# Shaping a minibinder against an HNH domain-containing protein

An arginine projects from a helix of the target, an HNH domain-containing protein from a marine sediment metagenome. A tyrosine and an alanine lie along the same helical face, with a partly hydrophobic loop nearby. Every structure and outcome described here comes from computation, with nothing measured in an experiment.

Target sequence: MAVVDVSRAEVWAVKRDKHDKVMSDLIRCRADWKCERCNCEYPPGRRGGLECSHFYGRSKQSTRHYPDNLSSFCTGCHMHLGKVARDKYEMFIRMELGPDRFDALVQRANTVYKITKAEKEERYQHYRAQFKYMERRRKEGAIGWLDFVAWD

Starting binder sequence: SSIEELREAVRLFRELRERFPELYEGEDEDDIIDAEANVIDLVALGMTPEHIQAIAAAASRSGSGAAYRRRLRRLRRLRARGWLSAEELLRL

Predicted starting complex, target first:
Amino acid sequence: MAVVDVSRAEVWAVKRDKHDKVMSDLIRCRADWKCERCNCEYPPGRRGGLECSHFYGRSKQSTRHYPDNLSSFCTGCHMHLGKVARDKYEMFIRMELGPDRFDALVQRANTVYKITKAEKEERYQHYRAQFKYMERRRKEGAIGWLDFVAWD
Amino acid sequence: SSIEELREAVRLFRELRERFPELYEGEDEDDIIDAEANVIDLVALGMTPEHIQAIAAAASRSGSGAAYRRRLRRLRRLRARGWLSAEELLRL
């Protein structure tokens, strides 16, 4: 029985930072706190069960906070697509993005990622503001998908 | 079209920050982030880009970023509650 203790190592090696947290909130709120694959609803916020899933993993910095790399999936769909059915995950992303945006995502994933600390902070502040605006829309009764502006 | 309006609001904010960077600087990160969200809200609530640009330009001449950001919060609140017309907002 080959049991890989990858979860503990990955957690400590690639910890969530403040930017990851705001992207998670944005992506899950964009989907109105639903899984994009099975459409199940979850409580708003960080109550568990609904996750921000990365098509290219968080170790790949060029796509880590790129919205087209991110999806709102329940834990079950996230584990299935991310670990068991990688071909189905790719098909899902291709269908969601269309050919042009998918090609752009792949090209970005293969790009050397170099930005300054100041640029990183500016991008983080942008997404914080996008989420603050989106939260206001939800409090005012907006339902369904809510877009936000990507940095790029 | 909703995303297009949001893109225009974000573009306006970036132009304001580029032209008047001093209005968006300070130690309170949450206050700075709130200013961006308030510009987006004011555009969504019907305030024209020209009116917001005029407010920023006036604030830049007076030199108080914090006062500018407080004014944006007040205008957003008043506009959101329907207490002010667009013309009344220009006078504030």

Target residues named below are Lys18 and those numbered above 100; all others, and all mutations, belong to the binder. At the start, binder helix 1 rests against the target loop from Asp147 to Trp151, while helix 2 follows the target helix from Gln125 to that arginine, Arg136. Each mutant is made from, and compared with, the best design so far, called the incumbent.

## Helix 2 along the target helix

Q: What do I3V, R17Y, I33F and E36D do together?

A: They are predicted to destabilize the complex greatly. In the incumbent, Ile3 rests on Asp147, Arg17 grazes Gln125, Ile33 lies against Gln125, Arg128 and Ala129, and Glu36 also meets Ala129. The mutant cannot be placed reliably. Phenylalanine may crowd position 33, but no single mutation can be blamed.

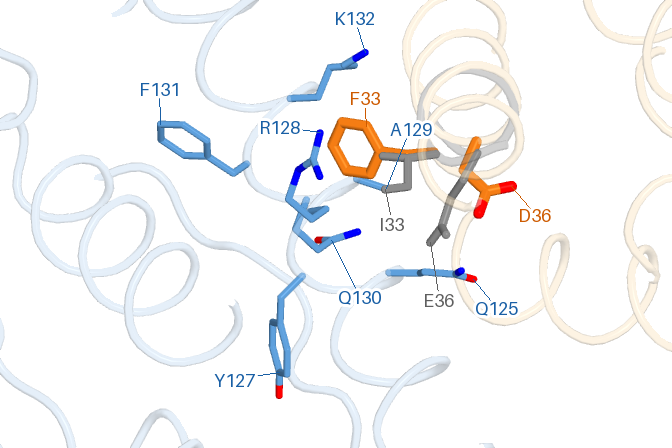
I33F and E36D, overlaid on the incumbent's pose near Gln125, Arg128 and Ala129, with old side chains gray, new ones orange and target residues blue. The close-ups each come from a single predicted structure, whose polar contacts are dashed; only those that persist from model to model count as bonds in the text.

Q: How does D41E fare?

A: It is predicted to bind better and becomes the incumbent. Like the aspartate, Glu41 touches Tyr133 and forms a salt bridge with Arg136, though it stops packing against that arginine and nears the like-charged Glu140. Elsewhere, Glu29 gains contact with Tyr124 and Gln125, hydrogen-bonding to the latter. The longer side chain may let helix 2 settle while keeping its charge pair.

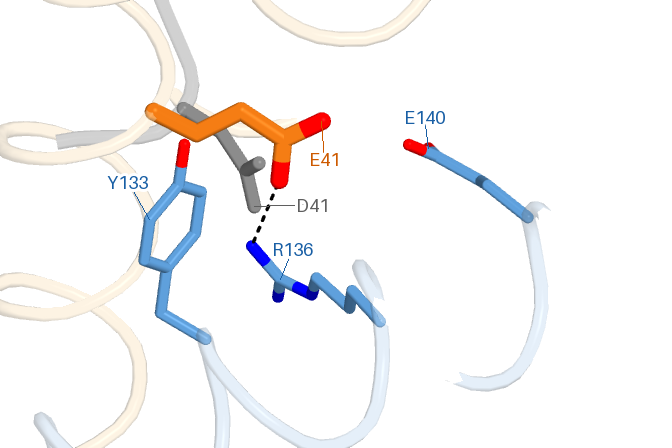
D41E with target Tyr133, Arg136 and Glu140.

Q: What follows from E36Y, Q53A, I55L and G82P?

A: The set is predicted to boost binding, and all four are carried forward. Tyr36 keeps the glutamate's hydrogen bond to His126 and contact with Ala129, and adds packing against Gln125 and His126. Binder Arg79 gains a salt bridge to Glu140. The other mutated positions make no lasting target contact, so the ring's broader surface is a plausible, unisolated cause.

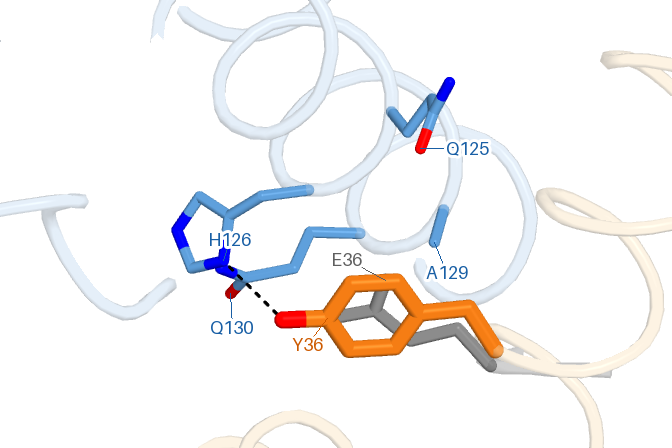
E36Y with target Gln125, His126, Ala129 and Gln130.

Q: What about I3D, E29K, I33L and E41F?

A: This mutant is predicted to bind far worse. It has no dependable pose, so only the old contacts offer clues. Ile3 brushes the target loop, Glu29 hydrogen-bonds to Gln125, Ile33 fits against the target helix, and Glu41 pairs with Arg136, a salt bridge that phenylalanine cannot make.

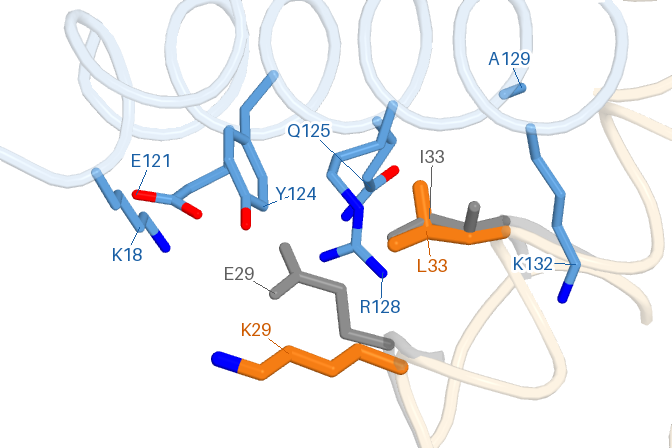
E29K and I33L, overlaid on the incumbent's pose near Tyr124, Gln125 and Arg128.

Q: How does the binder respond to V10A, R17F, E29T and Y36K?

A: Binding is predicted to diminish sharply, and the new contacts are uncertain. Previously, Val10 touches His126 and Val149, Arg17 and Glu29 hydrogen-bond to Gln125, and Tyr36 covers Gln125, His126 and Ala129. Changing so much around one patch probably costs both packing and polar bonds.

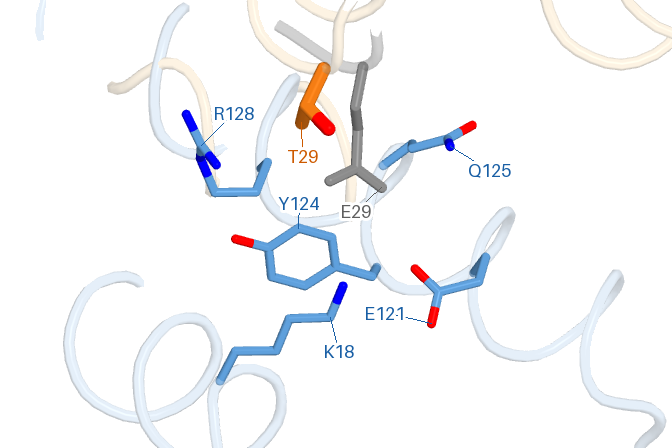
E29T, overlaid on the incumbent's pose near Lys18, Tyr124 and Gln125.

## The rim and the helices behind it

Q: What does L90E do?

A: Predicted binding stays about level, so the incumbent remains. Neither leucine nor glutamate at this helix 5 position makes steady contact with the target, which may explain why the added charge matters little.

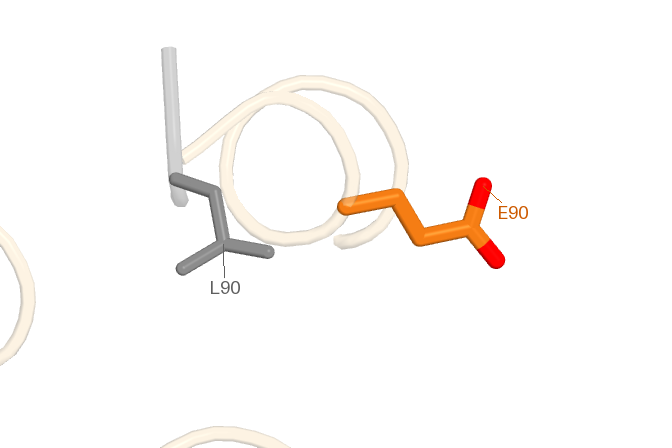
L90E, with the old binder laid onto the new pose and no target residue near enough to draw.

Q: What comes of N38D, H51Q, S60N and L78A?

A: The complex is predicted to be about as stable as before, and the mutant is set aside. On helix 2, Asp38 turns asparagine's hydrogen bond with Arg136 into a salt bridge, but Asp34 loses its own bridge to that arginine. The other mutations, in helices 3 and 4, lack steady target contacts.

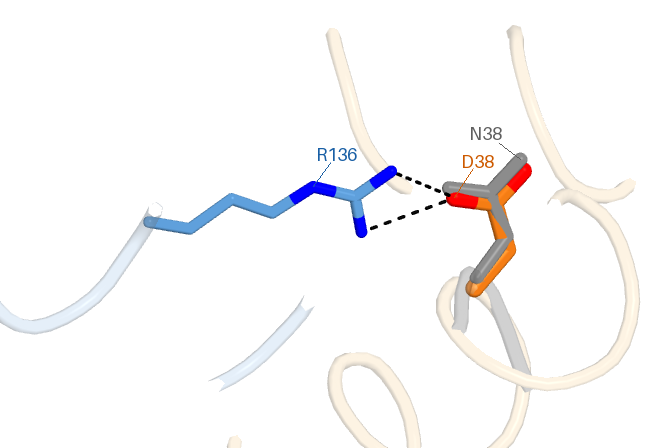
N38D with target Arg136.

Q: How do S1P and I33V compare with the incumbent?

A: They are predicted to bind about equally well and are not kept. Pro1 rests on Tyr133 and Arg137, which serine only skims. Val33, branched like isoleucine but one carbon smaller, keeps the same partners, and Glu29 gains a salt bridge to Arg128. These extra contacts bring no evident benefit.

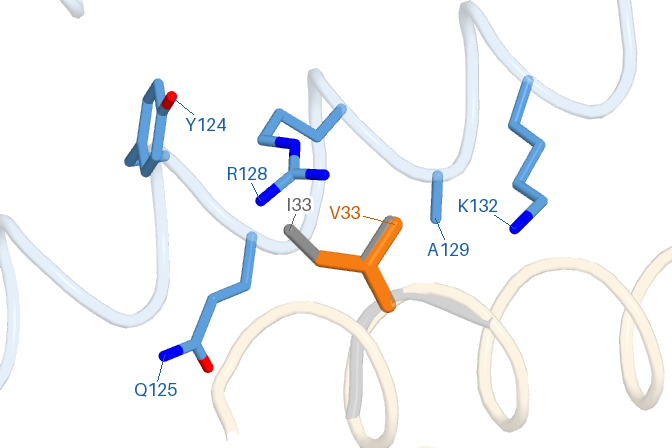
I33V with target Gln125, Arg128 and Ala129.

## Helix 1 and the near end of helix 2

Q: What happens with R7E, V10R, L23F and S62A?

A: They are predicted to destabilize the complex severely, leaving no trustworthy pose. In the incumbent, Arg7 and Val10 lie on Val149, and Val10 also meets His126; Leu23 and Ser62 have no steady target partner. A long, charged arginine may fit poorly in valine's place, though the charge reversal at position 7 could also contribute.

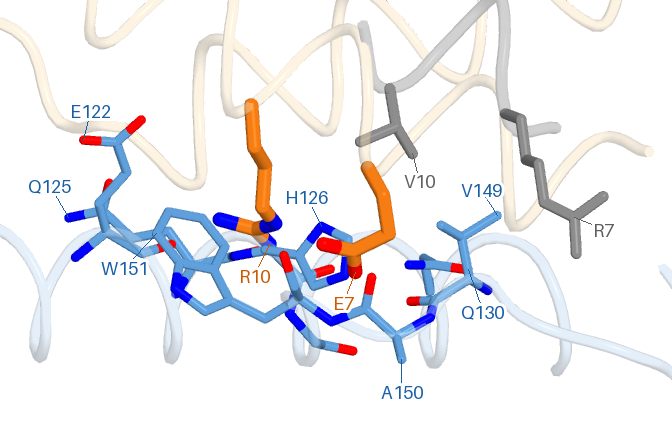
V10R and R7E, overlaid on the incumbent's pose near His126, Val149 and Trp151.

Q: What is the effect of V10I, E29R, D34H and N38H?

A: Much worse binding is predicted, with no reliable placement. The mutations enlarge Val10 beside His126 and Val149, reverse the charge of Glu29 beside Gln125, and replace Asn38, which hydrogen-bonds to Arg136. They also remove the carboxylate that links Asp34 to Lys132 and Arg136. Stripping acids from opposite a basic surface is a likely cost.

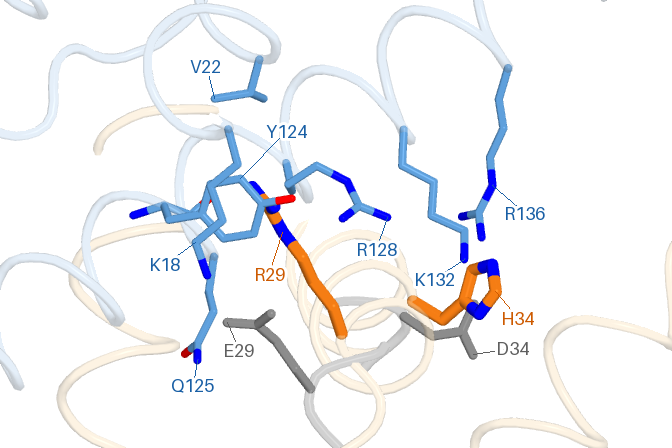
E29R and D34H, overlaid on the incumbent's pose near Lys18, Arg128, Lys132 and Arg136.

Q: How does I33V fare alongside R81F?

A: The pair is predicted to leave binding essentially unchanged, and the incumbent stays. Valine again preserves the packing against Gln125, Arg128 and Ala129. Loop position 81 makes no lasting target contact with either side chain.

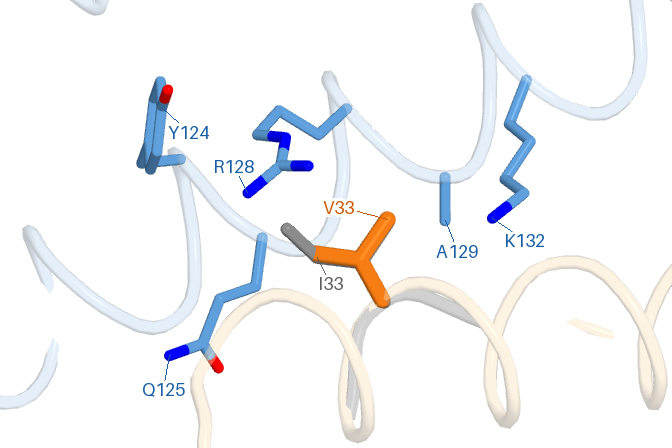
I33V with target Tyr124, Gln125, Arg128, Ala129 and Lys132.

Q: And I33V alongside E29Y?

A: This pair is predicted to diminish binding greatly. Val33 keeps its partners, but Tyr29 only rests on Gln125, losing glutamate's hydrogen bond there and its contact with Tyr124. Since I33V is tolerated in the earlier mutants, E29Y is the probable cause, even though it removes a like charge near Glu121.

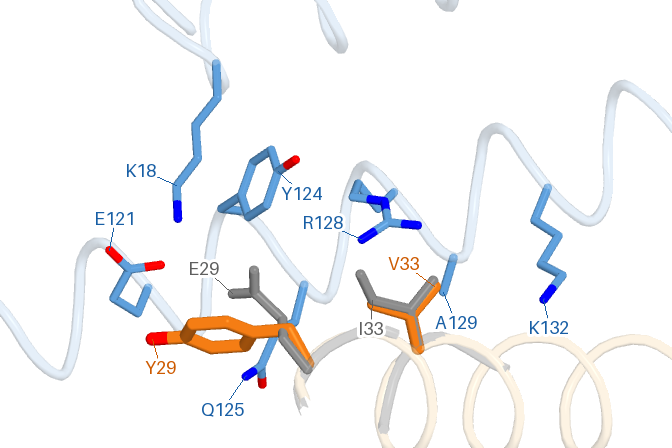
E29Y and I33V with target Glu121, Tyr124, Gln125 and Arg128.

## From Ala129 to Arg136

Q: What do L6Y and R76H bring?

A: The mutant is predicted to bind much worse, and its pose is unresolved. In the incumbent, Leu6 on helix 1 lies against Tyr133, while Arg76 on helix 4 leans on Arg136 despite their shared charge. Histidine should ease that repulsion, so lost packing or an oversized Tyr6 may be responsible.

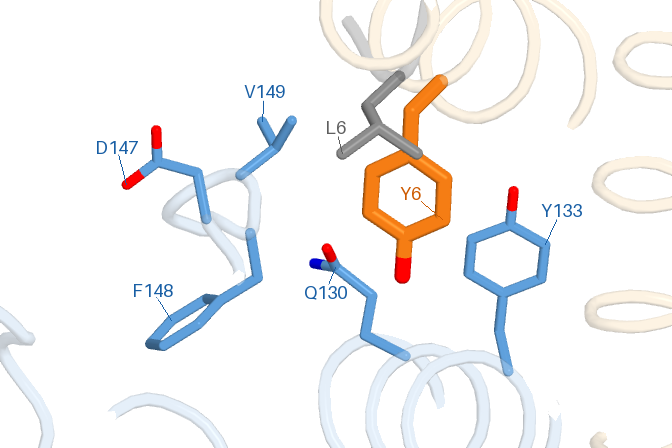
L6Y with target Tyr133, Phe148 and Val149.

Q: Where do R14F, E29S, I33S and A37E lead?

A: They are predicted to destabilize the complex strongly, and no credible pose emerges. Phenylalanine cannot reproduce Arg14's hydrogen bond to the Trp151 backbone, and serines offer less surface than Glu29 and Ile33 around Gln125. Ala37 sits against Ala129 and Lys132, where glutamate may lack room. Any of these could contribute.

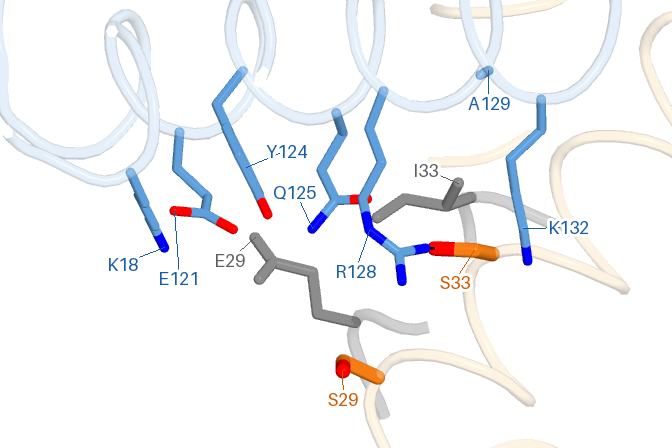
E29S and I33S with target Tyr124, Gln125, Arg128 and Ala129.

Q: What results from N38D with L92Q?

A: The pair is predicted to stabilize the complex and becomes the incumbent. Asp38 again replaces a hydrogen bond to Arg136 with a salt bridge, as Asp34 gives up its own. Terminal position 92 has no steady target contact before or after. An acid suits the arginine, but the same exchange earlier brings no net gain with different companions, and the contacts do not explain the difference.

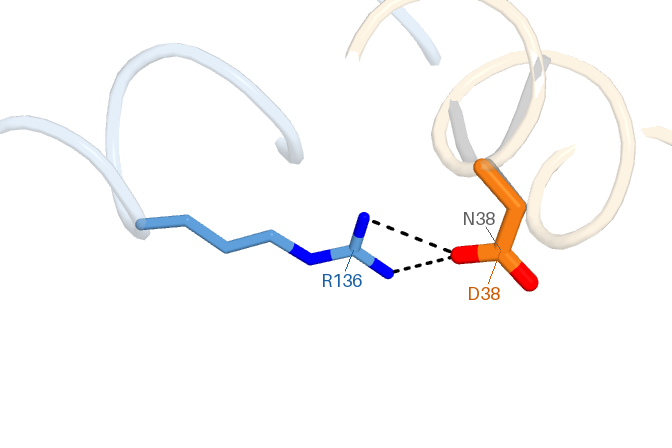
N38D beside target Arg136.

Q: How do I33T and E41F fare?

A: Binding is predicted to diminish steeply. Thr33 retains Gln125 and Arg128 and hydrogen-bonds to Lys132, but loses Ala129. Phe41 lies against Tyr133 and Arg136 without the salt bridge. Elsewhere, Glu29 lets go of Gln125, while Ile3 gains contact with Phe148 and Ala44 with Tyr133. The new packing apparently cannot offset the losses, though neither mutation is tested alone.

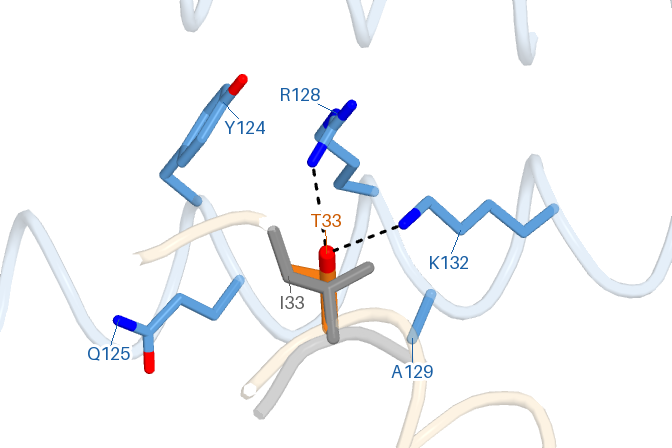
I33T with target Gln125, Arg128, Ala129 and Lys132.

## The whole interface

The best design is the N38D and L92Q mutant, which also carries E36Y, D41E, Q53A, I55L and G82P. It is predicted to bind far better than the start, with a confidently modelled interface.

Final binder sequence: SSIEELREAVRLFRELRERFPELYEGEDEDDIIDAYADVIELVALGMTPEHIAALAAAASRSGSGAAYRRRLRRLRRLRARPWLSAEELLRQ

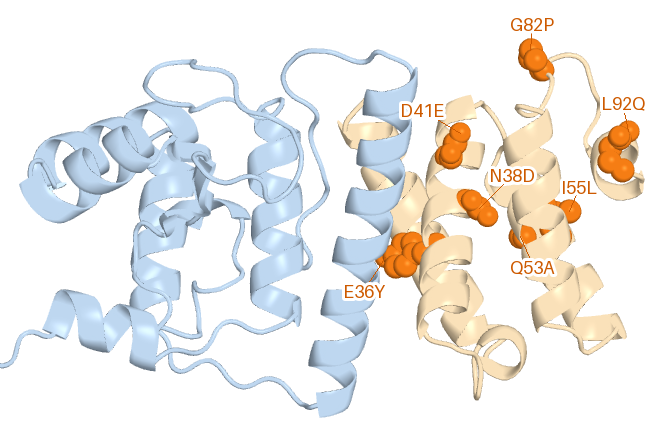
The final complex, with the target pale blue, the binder pale orange and side chains that differ from the start as orange spheres.

The predictions favor an acidic helix 2 facing the target's basic residues: Glu29 with Lys18, Asp30 with Arg128, Asp34 with Lys132, and Asp38 and Glu41 with Arg136. Glu29 also hydrogen-bonds to Gln125. Between these charges they favor isoleucine or valine at 33, tyrosine at 36 reaching His126, and Ala37 and Ile40 against the target helix. On helix 1, the best design retains aliphatic Leu6 and Val10, with Arg7 and Arg14 along the target loop.

The predictions argue against replacing the acids at 29, 34 and 41, placing polar or aromatic side chains at 33, or adding bulk at 6, 10 and 37. These warnings come from combined mutations, so each is an inference about its position.